The target is a cupin domain-containing protein from Halobacteria, and the sequence shown may be just one domain of it. The antibody Fv sits across several of its strands and neighbouring loops, on a surface that mixes small hydrophobic patches with charged side chains.

Target sequence: MDGITVTTQAELEEPDRTVDVSRQVVFETEDTIMIQSRVAGGVTTRWHHNGDRHVYGYVVKGHAILEYGPTGDASIDLDAGDFVYVPPQTIRRVVNPTDEDWTIVISFIGSGPPAVSVDGPQSEVE

Starting Fv: VH: EVQLVQSGAEVKKPGASVKVSCKASGYTFTRNQIHWVRQAPGQGLEWIGGILAKYGVTVYRRKFQGRVTMTADTSTSTVYMELSSLRSEDTAVYYCARESDLGILDVWGQGTLVTVSS VL: DVQVTQSPSSLSASVGDRVTITCRSSQSINPEFLYNGISWYLHKPGKAPQLLIYEAYNRASGVPDRFSGSGSGTDFTLTISSLQPEDFATYYCMQPSNKPKTFGQGTKVEIK

HC and LC mark the binder's heavy and light chains, each numbered sequentially, and residues without a prefix belong to the target. All structures and binding effects here, however plausible, are computed rather than measured.

## Candidate 1

HC R31→Y / HC Y55→I greatly reduces predicted binding. In the starting design, HC R31 rests on P121 and hydrogen-bonds to R93 through its backbone, while HC Y55 lies against I65, E67 and V95 and hydrogen-bonds to E67. The mutant has no reliable pose, so neither mutation can be singled out. The start remains the working design.

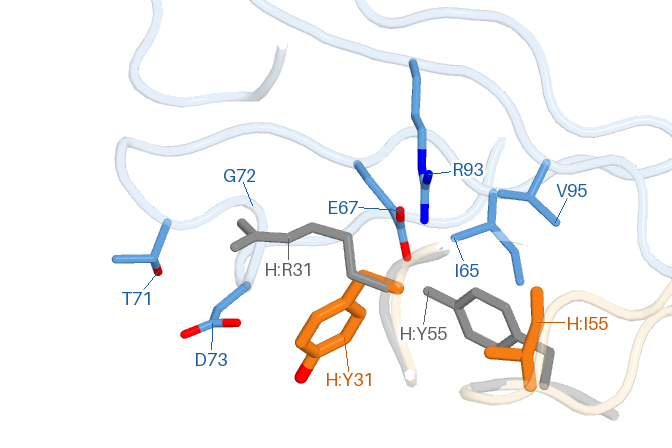
HC R31→Y / HC Y55→I is overlaid on the earlier pose, with old side chains gray, new ones orange, and target residues including I65, E67, R93 and V95 blue. Throughout, dashed lines are the polar contacts of just the one model drawn; the text follows the consensus of the predictions, so the two can differ.

## Candidate 2

HC Y55→L alone comes out far behind in the prediction and cannot be placed with confidence. Leucine keeps this CDR-H2 position hydrophobic but has neither ring nor hydroxyl, suggesting that hydrophobicity is not enough.

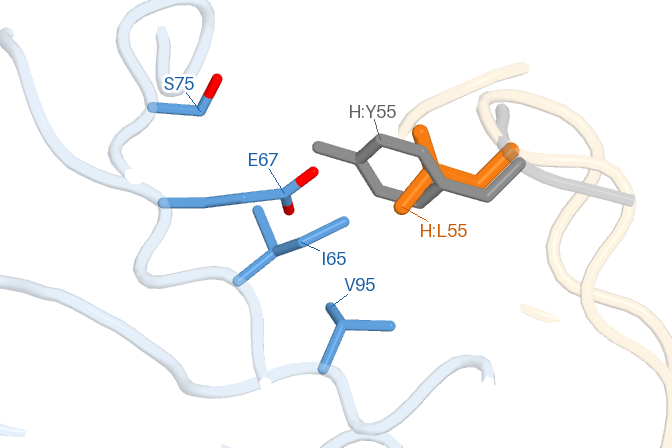
HC Y55→L beside I65, E67 and V95.

## Candidate 3

With HC Y55→H, the modelled interaction gets much weaker, and the pose is again uncertain. Histidine is aromatic but shorter and more polar. Tyrosine probably fits because it can cover I65 and V95 while also reaching E67.

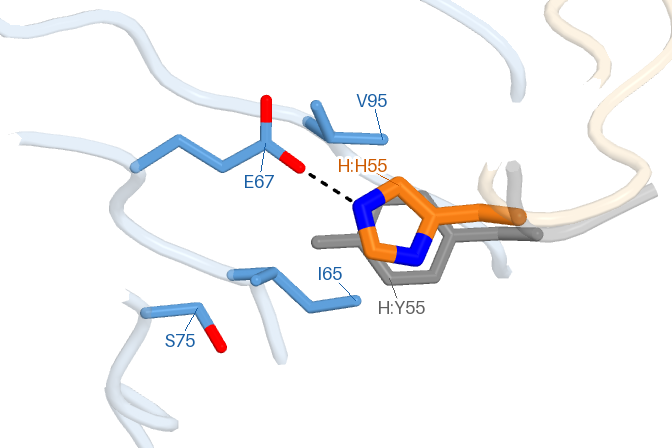
HC Y55→H beside I65, E67 and V95.

## Candidate 4

LC N98→S improves predicted binding and enters the working design. This CDR-L3 residue stays against V19, but its hydrogen bond moves from the backbone of D20 to that of T18. The smaller side chain may sit more comfortably along this target loop.

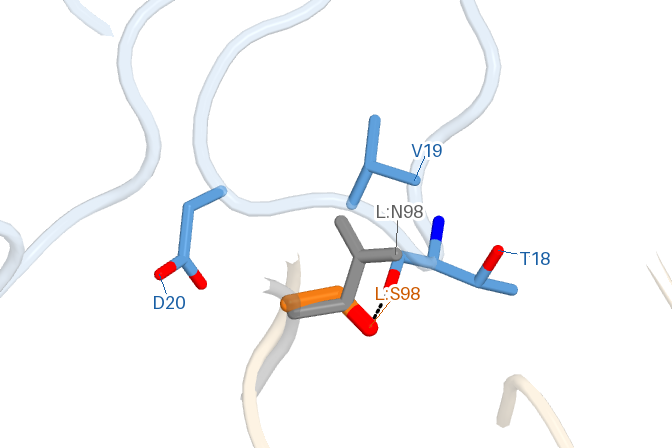
LC N98→S with T18, V19 and D20.

## Candidate 5

LC F33→L / LC S98→F comes out behind in the prediction. LC L33, in CDR-L1, still touches R23 but no longer reaches P114. LC F98 keeps V19 but cannot make serine's hydrogen bond to T18, and LC Q27 loses its own bond to T18. Either mutation could be responsible.

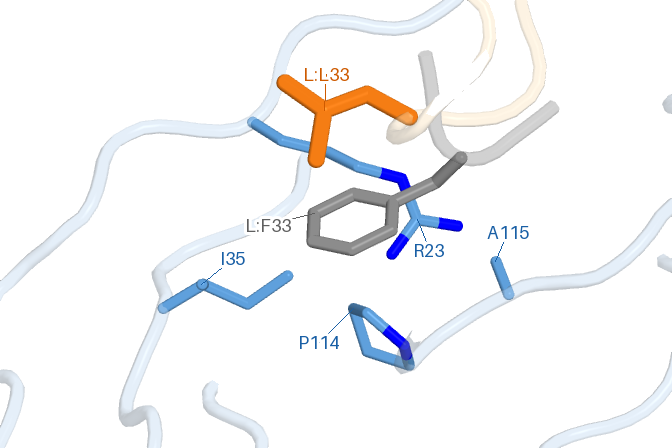
LC F33→L near R23, I35 and P114.

## Candidate 6

HC G103→Q leaves predicted binding essentially unchanged and is not kept. Where glycine in CDR-H3 only grazes R46, glutamine lies against it and hydrogen-bonds to the T44 backbone. Neighbouring HC L102 loses contact with V118, which may cancel the gain.

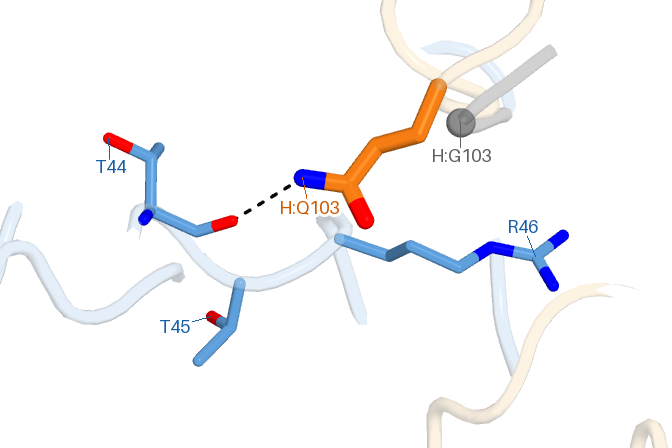
HC G103→Q with T44, T45 and R46.

## Candidate 7

HC L52→H / LC Y35→R weakens the modelled interaction. HC L52 sits against T44 and V95, and LC Y35 against V21 and R46, whereas both replacements only brush the surface. New hydrogen bonds elsewhere, to T44 and T18, do not compensate. Looser packing is a likely cause, and an arginine near R46 may add repulsion.

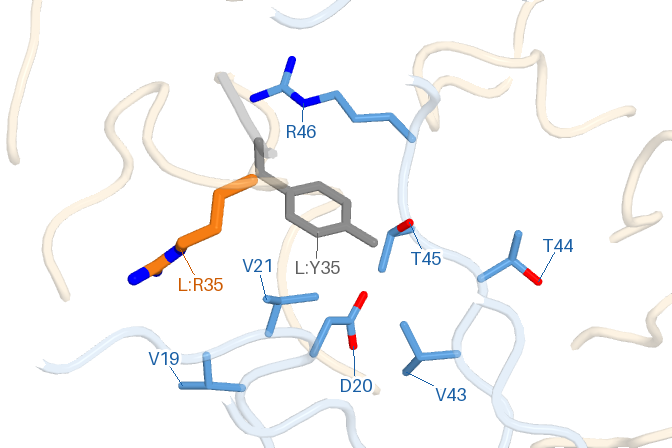
LC Y35→R near V19, V21 and R46.

## Candidate 8

HC L102→R / LC S97→L comes out far ahead in the prediction, and both mutations join the working design.

In CDR-H3, HC R102 preserves leucine's packing against V118 and D119 and its backbone hydrogen bond to R46. It adds a salt bridge to D119 and a hydrogen bond to the S117 backbone. Arginine seems suited to this acidic loop because its long stem can pack while its tip pairs with the carboxylate.

In CDR-L3, serine hardly meets the target, but LC L97 settles onto V19 and forms a backbone-to-backbone hydrogen bond with D20. Elsewhere, the close approach of like charges between HC D101 and D119 disappears, although LC N36 lets go of R46. Both mutations look useful, but their contributions cannot be separated.

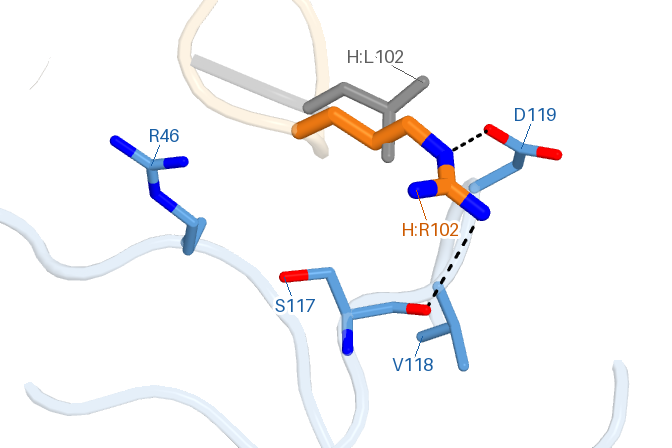
HC L102→R with R46, S117, V118 and D119.

## Candidate 9

After HC R31→K / LC F33→Y, predicted binding is reduced. In CDR-H1, HC K31 trades the P121 contact for a salt bridge to D73 and a hydrogen bond to the T71 backbone. LC F33 in the working design nestles among R23, I35, F108 and P114, but tyrosine retains only the packing against R23. Its hydroxyl may be unwelcome in that largely hydrophobic patch, though this pair alone cannot establish the cause.

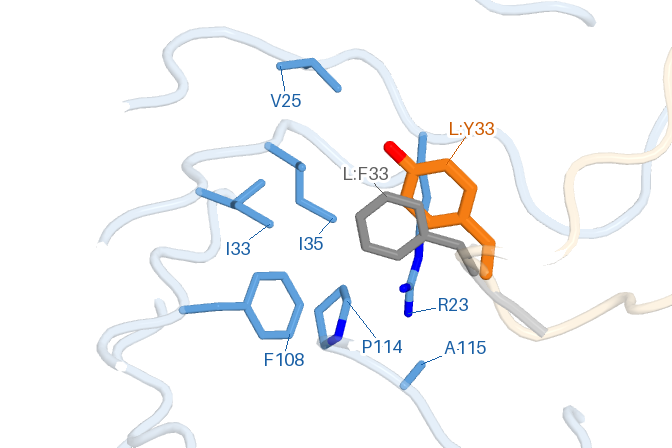
LC F33→Y near R23, I35, F108 and P114.

## Candidate 10

LC P31→D comes out about level in the prediction and is not adopted. Proline makes no lasting contact, while aspartate forms a salt bridge with R23. Nearby CDR-L1 contacts shift: LC F33 gains packing against V25 and I33, but LC F33 and LC L34 lose backbone hydrogen bonds to R23 and R46, respectively. These changes may offset one another.

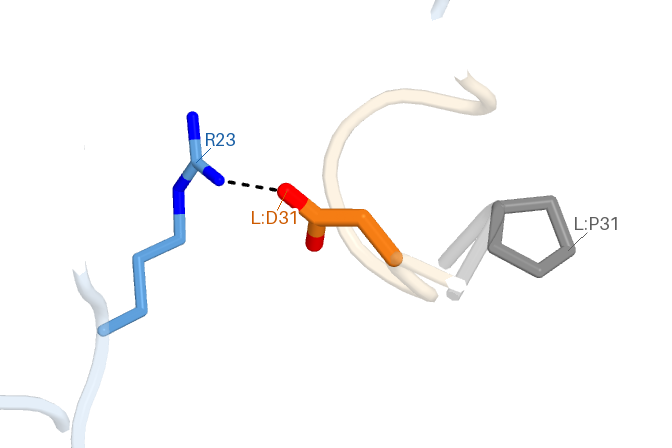
LC P31→D beside R23.

## Candidate 11

HC R31→K / LC P31→D makes little difference to predicted binding, so the working design stands. The salt bridges to D73 and R23 both form again, without net benefit. Since adding HC K31 appears harmless here, LC F33→Y becomes the likelier cause of the decline in candidate 9.

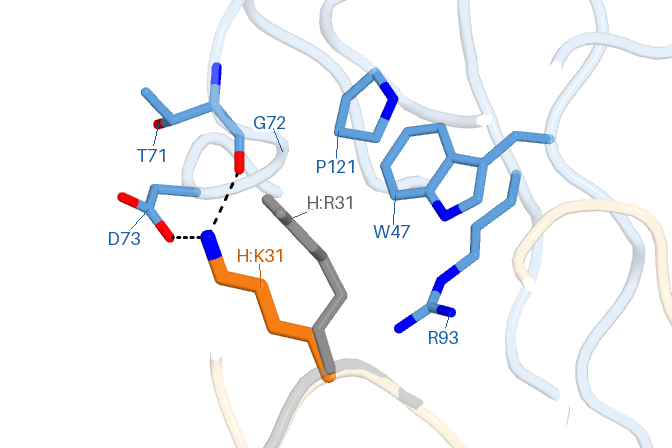
HC R31→K with T71, D73, R93 and P121.

## Candidate 12

LC L97→R makes the modelled interaction much weaker. Arginine keeps both the V19 contact and the backbone bond to D20, so the local contacts do not explain the drop. Placing a charge against valine may be costly, and the light chain also loses hydrogen bonds to T18 and R23.

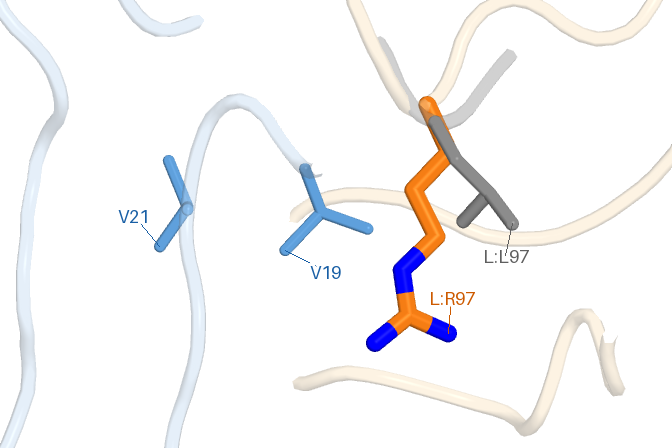
LC L97→R beside V19 and V21.

## Candidate 13

HC G103→Q / LC K99→R falls behind in the prediction. Glutamine again reaches T44 and R46, and LC R99 reproduces lysine's salt bridge and backbone hydrogen bond with D20. These contacts offer no clear explanation. The earlier neutral result for HC G103→Q points toward LC K99→R, but it comes from a different working design.

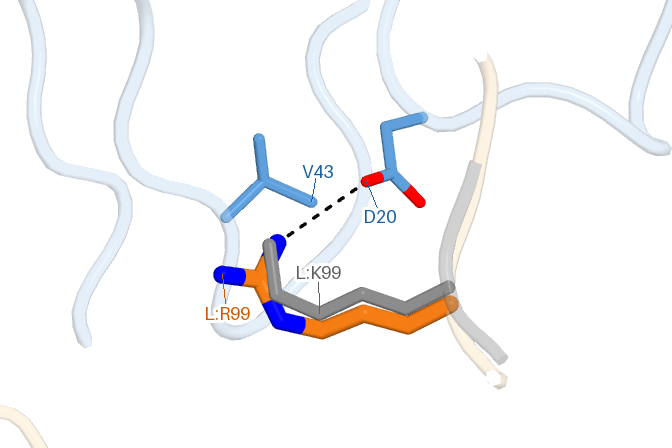
LC K99→R with D20 and V43.

## Candidate 14

With HC R102→E / LC Y35→F, predicted binding drops sharply. Glutamate puts a negative charge beside D119 in place of a salt bridge and gives up S117 and V118. Without the hydroxyl, LC F35 loses tyrosine's hydrogen bond to the V21 backbone, and its contact with R46 goes too. Both changes plausibly contribute.

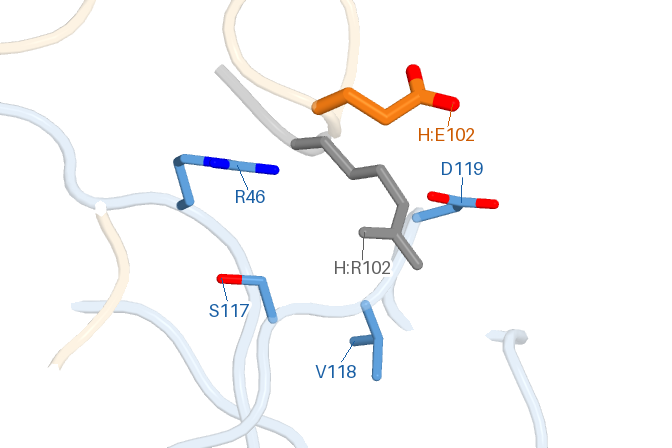
HC R102→E near R46, S117, V118 and D119.

## Candidate 15

HC D101→L / LC E32→I ends up far behind in the prediction. Removing acids near D119 and E28 might seem helpful, and HC L101 still lies against W47, D119 and G120. However, its backbone hydrogen bond with W47 is lost, and HC R102 slips off V118. LC I32 leaves P114 and only skims A115. The original residues may help position their loops.

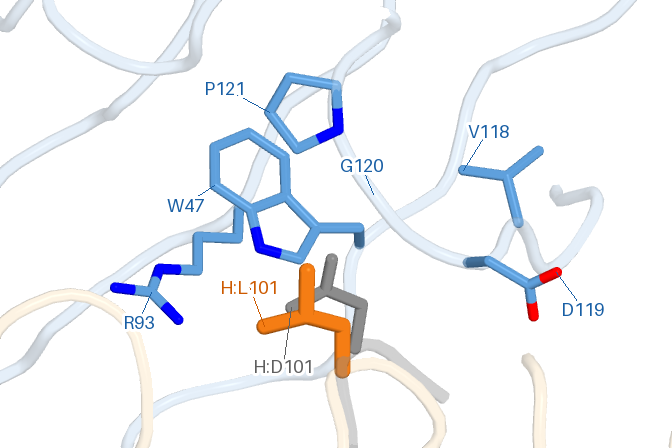
HC D101→L among W47, V118, D119 and G120.

## Candidate 16

HC V57→W / HC R102→H greatly weakens the modelled interaction, leaving no dependable pose to inspect. Tryptophan may be too bulky where HC V57 meets G42 and P97. Histidine, shorter than arginine and mostly neutral, is unlikely to preserve the D119 salt bridge.

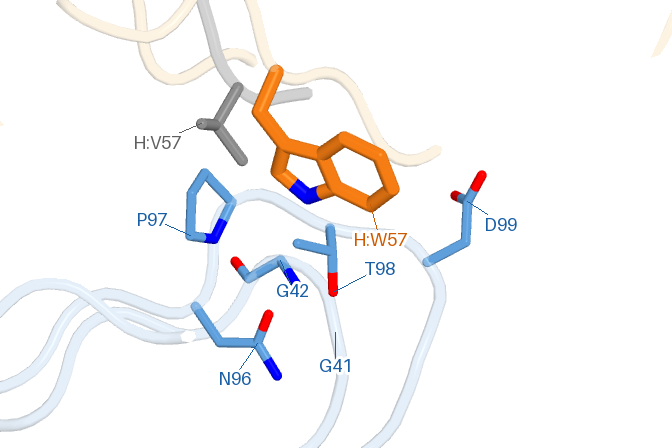
HC V57→W near G42, N96 and P97.

## The resulting design

The best design is candidate 8, which carries HC L102→R / LC S97→L / LC N98→S. Its predicted binding is much stronger than that of the start, and its interface is modelled with confidence.

Final Fv: VH: EVQLVQSGAEVKKPGASVKVSCKASGYTFTRNQIHWVRQAPGQGLEWIGGILAKYGVTVYRRKFQGRVTMTADTSTSTVYMELSSLRSEDTAVYYCARESDRGILDVWGQGTLVTVSS VL: DVQVTQSPSSLSASVGDRVTITCRSSQSINPEFLYNGISWYLHKPGKAPQLLIYEAYNRASGVPDRFSGSGSGTDFTLTISSLQPEDFATYYCMQPLSKPKTFGQGTKVEIK

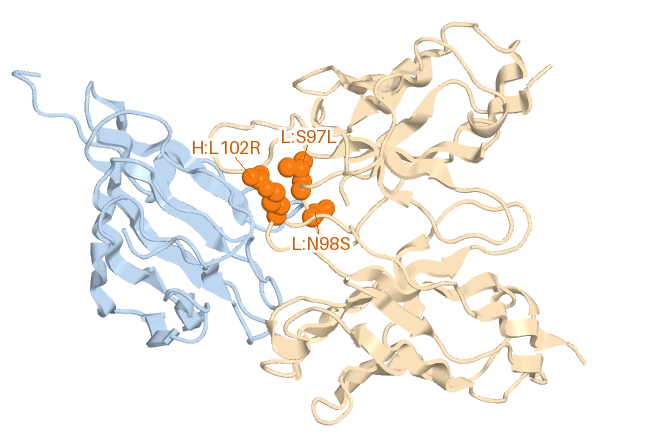
The whole final complex, with the target pale blue, the binder pale orange and the side chains that differ from the start as orange spheres.

On the heavy chain, the predictions favor tyrosine at HC 55, spanning I65, V95 and E67, and a long, positive side chain at HC 102, facing D119. On the light chain, they favor leucine at LC 97 and a small polar residue at LC 98, both against V19, with LC K99 pairing with D20. Paired mutations suggest, less directly, keeping LC F33 in its hydrophobic patch, LC Y35 between V21 and R46, aliphatic residues at HC 52 and HC 57, and the acids HC D101 and LC E32.

The predictions argue against shorter substitutes for HC Y55, arginine at LC 97 and, probably, an acid at HC 102. Extra salt bridges to R23 or D73 bring no predicted gain, so a new polar contact is best judged together with the packing and backbone bonds it displaces.